# Shaping a minibinder against an SLT domain protein

The starting design is a 64-residue minibinder built around three helices, and it has no reliably predicted position on its target, a transglycosylase SLT domain-containing protein.

Target sequence: MANSNTNVFAIKTLQSLLRELSLYKGRIDGLFGQGCRDAFILMLKTHTPSFNKTLYQGSYDASQVFTLVQTGLAAVGLYTKRIDGLWGQGTLDGFNELVEFYRKAKGLPSYWFAWSGNPNVPAAGVEKYQAWLAHWGKPADNVSYILSCNALETGRTFNPAARNPKSGAVGLIQFMPKTTAPDLGTTADALAKMTFVEQQDYVFKYFEKYGYIKKCKTLEDYYLSIFMPKLVGKSPDEVVASRGSLTYSQNVGFDIGNKGYYTVGDIASAINQFYWDGMDPKNRKVI

Starting binder: MRRKTANEYFDEFYDRYKDELAELGYDESQKDDLRKWFIENHDWLYDYYGDDFDLLLYYLRFAR

Structure prediction before any mutation:
Amino acid sequence: MANSNTNVFAIKTLQSLLRELSLYKGRIDGLFGQGCRDAFILMLKTHTPSFNKTLYQGSYDASQVFTLVQTGLAAVGLYTKRIDGLWGQGTLDGFNELVEFYRKAKGLPSYWFAWSGNPNVPAAGVEKYQAWLAHWGKPADNVSYILSCNALETGRTFNPAARNPKSGAVGLIQFMPKTTAPDLGTTADALAKMTFVEQQDYVFKYFEKYGYIKKCKTLEDYYLSIFMPKLVGKSPDEVVASRGSLTYSQNVGFDIGNKGYYTVGDIASAINQFYWDGMDPKNRKVI
Amino acid sequence: MRRKTANEYFDEFYDRYKDELAELGYDESQKDDLRKWFIENHDWLYDYYGDDFDLLLYYLRFAR
């Protein structure tokens, strides 16, 4: 099931963050045990000194990790939605706010957005995304979302000249040579000669010209706007393509497990993996 | 220590992942086209992925 309490990549990234904060000394294994729980409780008490850790009496298994996180965040006023054990935008926002509060309270370094530590992501490019998203009234954390889309589209290289071997698509959002590039008044070859920062102008034009930027609220919205905009808002169970269709053969990689089809949930899983990879402290610039 | 040529790099990658590549739409009929792409993009492919063939395969899984 997509977005379950068993998202191992999310749990491993939580563990990596906790270890970077010197709150967790165990393995990065995807198992949210006592050490992880103690680290989370310490952050909650640092945020809200009156926090009562007896909320966590008893044992939790992997299926309850996100319920535990939501419960703690709610108790300190950082989560206001239903406690449902589903890691959604509200849980992500609340957890990130708690971590940043803790870093500030302890005088620890702050980390910039996801992927900001990649040597091929220029600081000027990050700042350019910040300004663009602020202009459109988007939360600052959406910089991490668009950079994670760039990571997926370029294979984590962030090379504006990255060229797809099947389609000839190029760059930060894999501009299509026969459709999106000419629709934006350019060519794939011209895009491939641009720097990261120069090519961002065409990323902005893409999201603006087709009205996508106004609809983007979640990580999945940004990526689906790039990949197949008609899927924005669809159920995770929605079948996108099956074996025998051109859409399937062009994007067979989303069919993890070789099922003969892929869903919106499979696409969402792919971009979430790139997001969690980018949130690892090793991939973030210290500011 | 010696930097691999584009053809050496492609051959090593392709021989290791031939079956997985076929599942991703890079079957034997596409081998020459994929080799050409490796040649045209050798510098950044080699510099970014090196011997991390699992990561390069992961990129090709989501390339569109």

All the structures and effects described here come from computation, not from experiment. Each mutant is built on the current lead and compared with it. Changes are always in the binder, and residues of the target are identified as such.

## 1. Tyr59→Phe

Tyr59→Phe, in helix 3, is predicted to strengthen binding greatly. The binder now takes up a defined position, with Phe59 against target Thr154, Gly155, Arg163 and Asn164. The only atom group removed is a hydroxyl, which may have been costly to bury there without a hydrogen-bond partner. This mutant becomes the current lead.

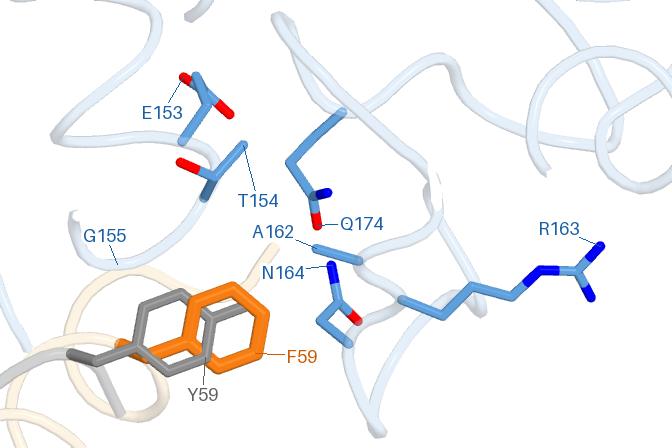
Tyr59→Phe near target Thr154, Gly155, Arg163 and Asn164, with the old side chain in gray, the new one in orange and target residues in blue. Throughout, dashed lines are the polar contacts of just the one model drawn; the discussion ignores those that don't recur across predictions.

## 2. Ala63→Gly

With Ala63→Gly, in the tail after helix 3, the design is predicted to bind more weakly. Alanine rests against target Asn164, whereas glycine hydrogen-bonds to it through the backbone. Binder Leu24 and Arg64 gain hydrogen bonds too, but Trp37 and Phe59 lose touch with target Asn164. The lost packing may outweigh the new bonds, and alanine stays.

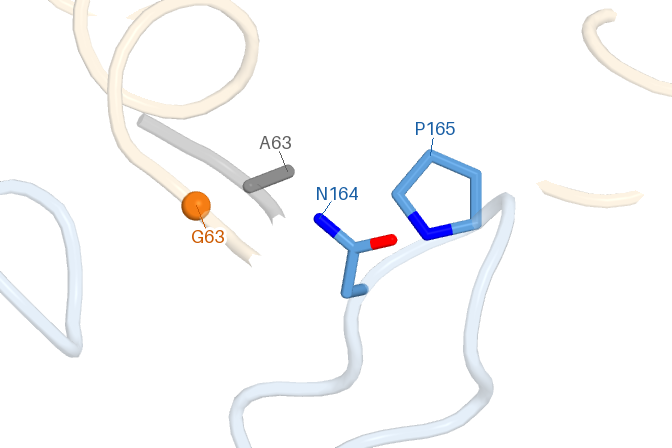
Ala63→Gly beside target Asn164 and Pro165.

## 3. Leu60→Lys, Phe62→Leu, Arg64→Gln

These three changes are predicted to weaken binding sharply, leaving no dependable placement. In the lead, Leu60 touches target Pro165, and Phe62 sits among target Leu152, Phe254, Ala270 and Phe274. Arg64 forms a salt bridge with target Glu153 and hydrogen-bonds to the target backbone. Charging one hydrophobic contact, shrinking another and neutralizing the arginine could each do harm. None is kept.

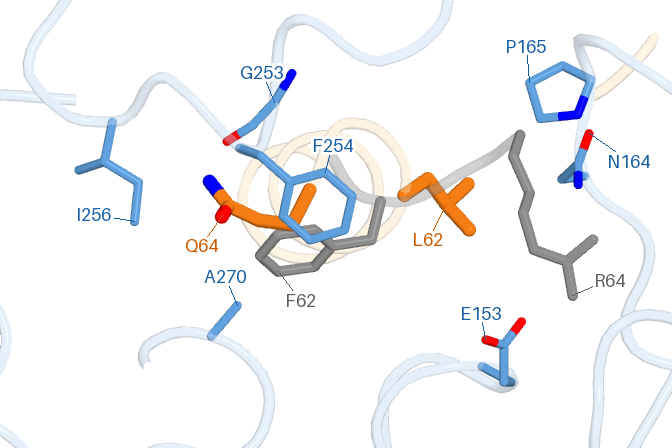
Arg64→Gln and Phe62→Leu overlaid on the lead's pose, with target Glu153, Phe254 and Ala270.

## 4. Gln30→Met

Gln30→Met, in helix 2, is predicted to make binding much weaker. Neither side chain holds a steady contact with the target. Elsewhere, the backbone of binder Leu24 gains a hydrogen bond to target Lys166, while Phe59 leaves target Asn164. These small shifts do not explain so large an effect. The lead retains glutamine.

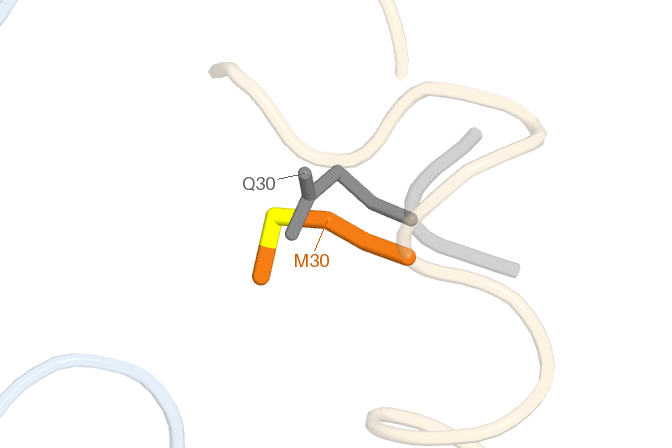
Gln30→Met, with no target residue near enough to be drawn.

## 5. Leu24→Ile, Tyr26→Leu, Tyr58→Glu, Ala63→Gly

This mutant is predicted to bind more tightly. Tyr58 only grazes target Arg156, but Glu58 forms a salt bridge with it and lies against target Phe274. At the end of helix 1, Ile24 turns glancing contacts into packing with target Val252 and a backbone hydrogen bond to target Lys166. Leu26, in the following loop, keeps target Lys166 but gives up Pro165.

Gly63 trades packing with target Asn164 for a backbone bond to target Gln250, and binder Arg61 pairs its backbone with those of target Val252 and Gly253. The new charge pair is a plausible contributor, though no single change can be credited. All four enter the current lead, including the glycine that was unfavorable alone.

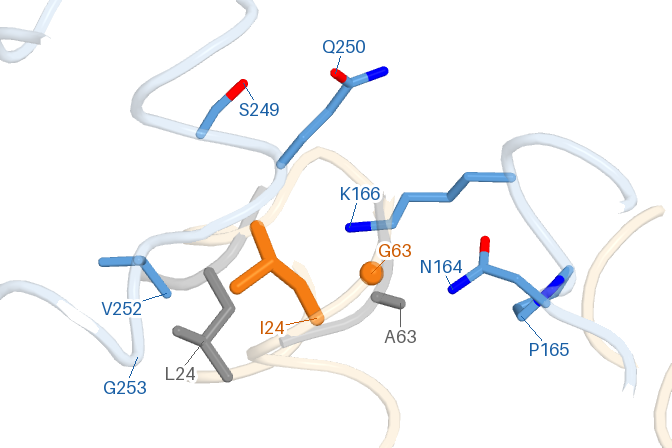
Ala63→Gly and Leu24→Ile with target Asn164, Lys166, Gln250 and Val252.

## 6. Trp44→Phe

A large drop in binding strength is predicted for Trp44→Phe, in helix 2. Tryptophan spans target Thr157 and Ala162, while phenylalanine keeps Thr157 and meets Asn159 instead. Binder Tyr48 also moves its contacts, leaving target Asn120 and gaining Arg156. The smaller ring probably covers this loop less well, and Trp44 remains.

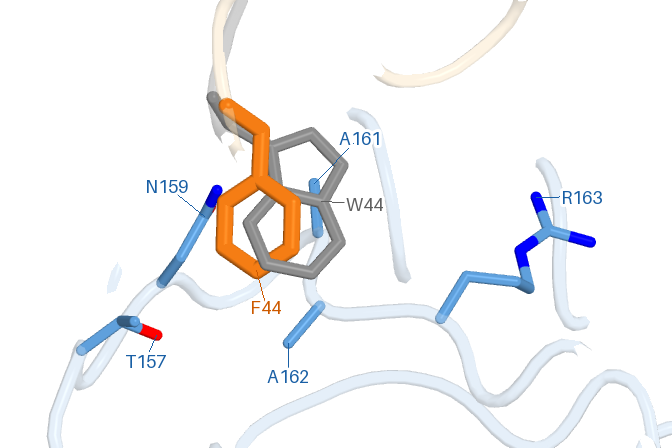
Trp44→Phe beside target Thr157, Asn159 and Ala162.

## 7. Leu34→Ala, Tyr49→Phe, Phe59→Met, Arg64→Lys

Together these changes are predicted to weaken binding. In helix 2, Ala34 cannot reach target Pro165 as leucine does, and Phe49 lacks the hydroxyl for a hydrogen bond to the backbone of target Gly155. Met59 keeps target Thr154 and Gly155 but loses Arg163 and Asn164. Lys64 finds new backbone partners, yet despite its positive charge it drops the salt bridge to target Glu153. Each change gives something up, so the cause stays uncertain and the set is discarded.

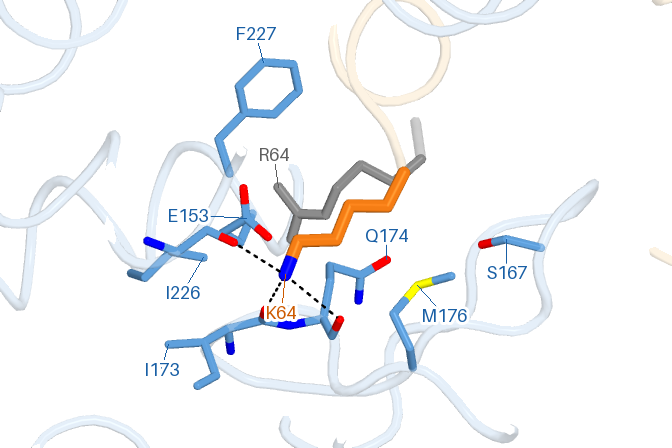
Arg64→Lys among target Glu153, Ser167, Ile173, Gln174 and Ile226.

## 8. Leu26→Tyr, Gln30→Met, Leu55→Tyr

This combination is predicted to strengthen binding. The restored Tyr26 touches target Pro165 as well as Lys166. Met30 now reaches that lysine too, and the backbone of binder Gly25 hydrogen-bonds to it. In helix 3, Tyr55 lies against target Arg156, as leucine did, while binder Ile24 and Arg61 let go of target Val252.

Closer wrapping of the lysine, whose long stem suits nonpolar neighbors, may explain the gain. Met30 was strongly unfavorable in mutant 4, so either its value depends on context or the other changes offset it. All three pass into the current lead.

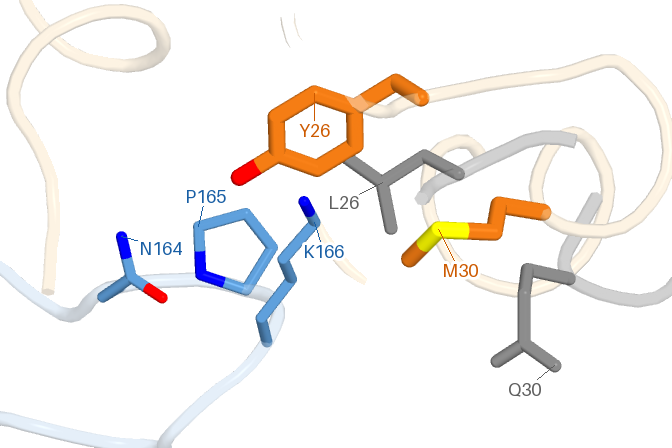
Leu26→Tyr and Gln30→Met beside target Pro165 and Lys166.

## 9. Tyr26→Met

The Tyr26→Met mutant is predicted to bind more weakly. Methionine holds on to target Lys166 but misses Pro165, and binder Gly25 and Met30 both lose the lysine. A flat ring seems better able to lie against the proline and steady the neighboring contacts. Tyrosine stays.

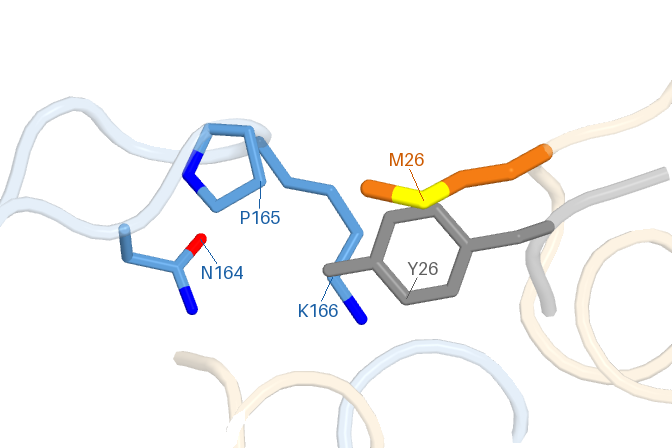
Tyr26→Met next to target Asn164, Pro165 and Lys166.

## 10. Tyr55→Leu, Phe59→Asp, Phe62→Asp, Arg64→Ser

Binding is predicted to be far weaker with this set, and the binder no longer has a well-defined position. Leu55 removes the ring beside target Arg156. The aspartates put charges where Phe59 covers the target loop and Phe62 fills a hydrophobic pocket, while Ser64 cannot form a salt bridge with target Glu153. Burying carboxylates is probably costly, though the effects cannot be separated. The lead is unchanged.

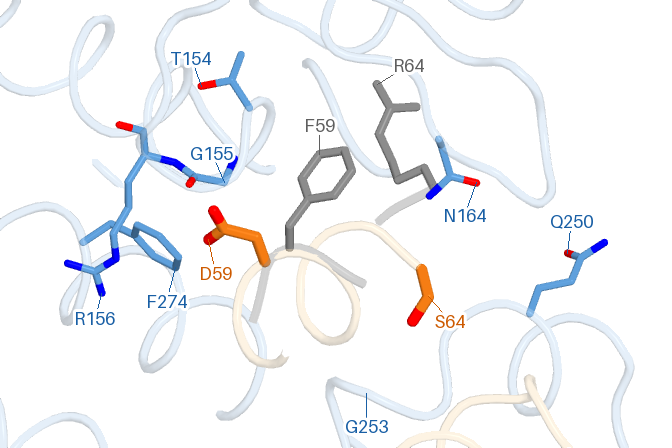
Arg64→Ser and Phe59→Asp superimposed on the lead's pose, with target Thr154, Gly155, Arg156 and Asn164.

## 11. Glu58→Asp, Phe62→Tyr, Gly63→Pro

These changes are predicted to loosen binding. The shorter Asp58 preserves the salt bridge to target Arg156 but loses Phe274. Tyr62 keeps phenylalanine's neighbors while bringing a hydroxyl into nonpolar surroundings. Pro63 meets target Gln174, where glycine only brushed Asn164 and Asn251. Binder Arg64 loses its salt bridge to target Glu153, perhaps because proline constrains the tail. None of the changes is adopted.

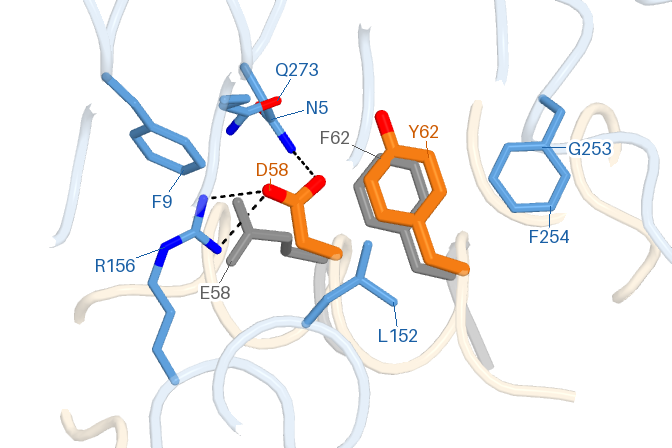
Phe62→Tyr and Glu58→Asp with target Leu152, Arg156 and Phe254.

## 12. Glu23→Ile, Tyr26→Leu, Phe62→Gln

This mutant is predicted to bind much more weakly. Position 23, in helix 1, only skims target Val252 with either side chain. Leu26 loses target Pro165, and binder Gly25 and Met30 lose target Lys166. Gln62 retains target Leu152 but leaves Phe254, Ala270 and Phe274. A polar amide in that pocket is a likely liability, although it is not tested alone. The lead stands.

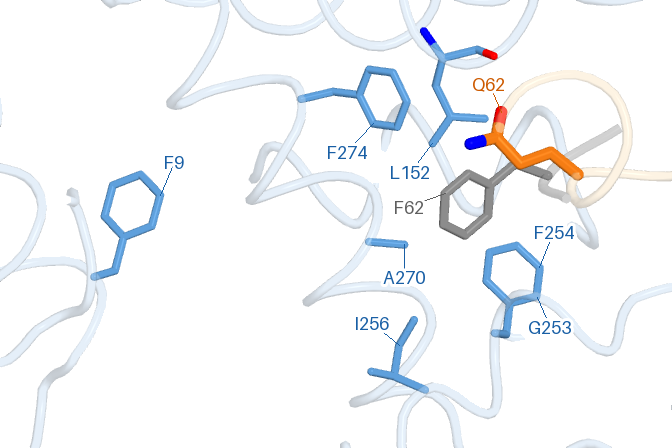
Phe62→Gln near target Leu152, Phe254, Ala270 and Phe274.

## 13. Asn41→Glu, Tyr49→Leu, Tyr55→Glu

A steep loss of binding strength is predicted for this trio. Glu41, in helix 2, makes fuller contact with target Arg163 than asparagine does, and Glu55 stays against target Arg156, but neither forms a salt bridge. Leu49 keeps target Thr157 and loses the hydrogen bond to the backbone of Gly155. Trading rings and a hydrogen bond for unpaired charges may account for the result, and the changes are dropped.

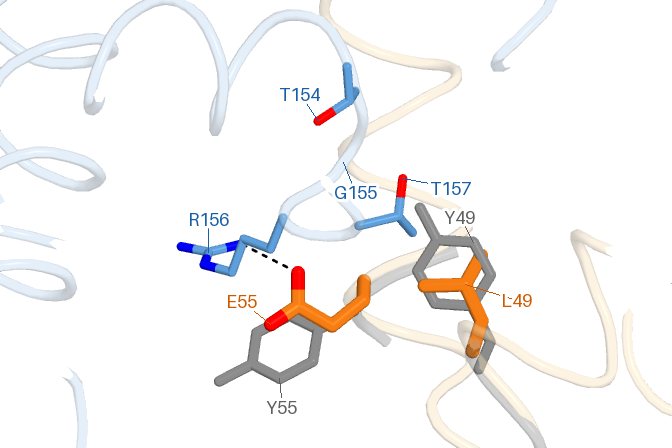
Tyr49→Leu and Tyr55→Glu beside target Gly155, Arg156 and Thr157.

## 14. Tyr26→His, Tyr48→Phe, Tyr49→Asn

Replacing these tyrosines is predicted to weaken binding greatly. His26 touches target Lys166 but not Pro165. In helix 2, Phe48 loses tyrosine's steady contact with target Asn120, Thr157 and Asn159, and Asn49 lets go of target Gly155 and Thr157. New contacts from binder Ile24 and Trp44 apparently cannot compensate, so the tyrosines remain.

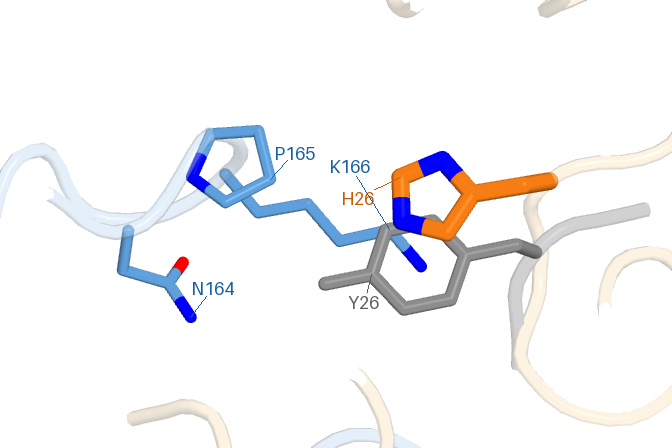
Tyr26→His beside target Pro165 and Lys166.

## 15. Glu23→Met, Tyr26→Phe, Tyr48→Ile, Tyr49→Arg

With these changes, the design is predicted to bind far more weakly. Met23 stays at the fringe near target Val252, and Phe26 preserves contact with target Pro165 and Lys166. Ile48, however, keeps only target Thr157, and Arg49 finds no stable partner. Although binder Trp44 gains neighbors, the losses at 48 and 49 are the likelier explanation. The set is not carried forward.

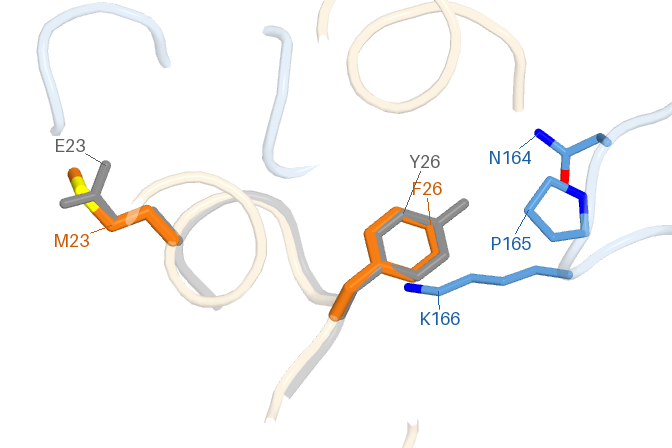
Tyr26→Phe and Glu23→Met, with target Asn164, Pro165 and Lys166.

## 16. Trp44→Gln

Trp44→Gln is predicted to weaken binding. Tryptophan rests on target Ala162, whereas glutamine only grazes Asn159, Ala161 and Ala162. Binder Tyr49 gains a hydrogen bond to the backbone of target Thr154. As with phenylalanine, a smaller side chain seems a poor substitute for the broad indole ring, and Trp44 is retained.

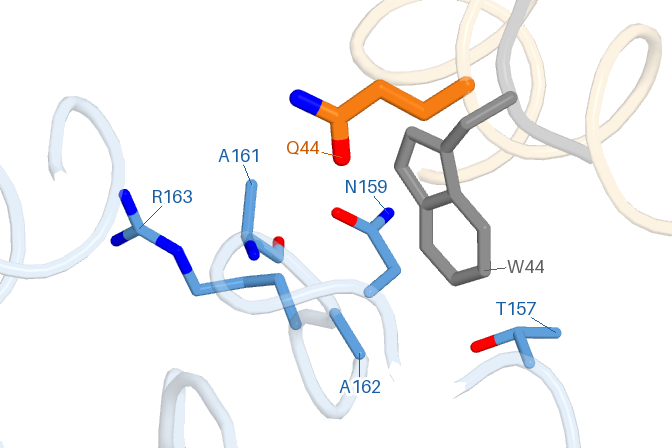
Trp44→Gln near target Asn159, Ala161 and Ala162.

## What this target wants

Mutant 8 is the best design overall, with a confidently modelled interface and much tighter predicted binding than the start. It carries Leu24→Ile, Gln30→Met, Leu55→Tyr, Tyr58→Glu, Tyr59→Phe and Ala63→Gly.

Final binder: MRRKTANEYFDEFYDRYKDELAEIGYDESMKDDLRKWFIENHDWLYDYYGDDFDYLLEFLRFGR

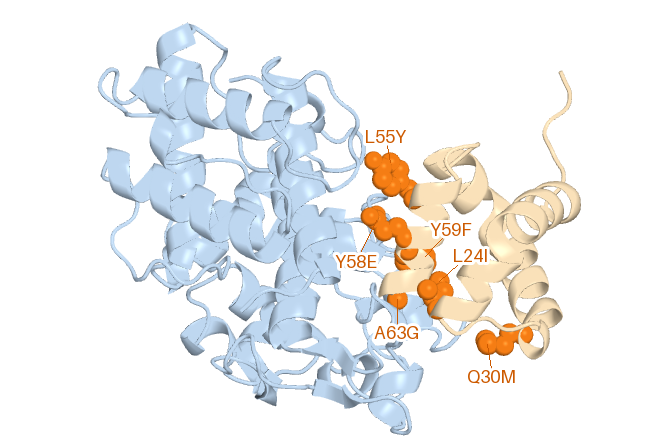
The final complex, with the target in pale blue, the binder in pale orange and side chains that differ from the start as orange spheres.

The predictions favor aromatic cover along the target's stretch from Thr154 to Lys166. Single changes support phenylalanine at binder position 59, tryptophan at 44 and tyrosine at 26. Around target Pro165 and Lys166, that tyrosine is joined by Met30, Leu34, Trp37 and Leu60.

Combined changes give less direct support for the other positions. They favor phenylalanine at 62 for the target's Leu152, Phe254, Ala270 and Phe274 pocket, and tyrosines at 48 and 49 near target Thr157, with the latter bonding to the target backbone. The preferred charges have definite partners: binder Glu58 with target Arg156, and binder Arg64 with target Glu153.

The predictions argue against polar or charged groups at 59 and 62, smaller side chains at 44, replacing the tyrosine pair at 48 and 49, and adding acids that form no salt bridge.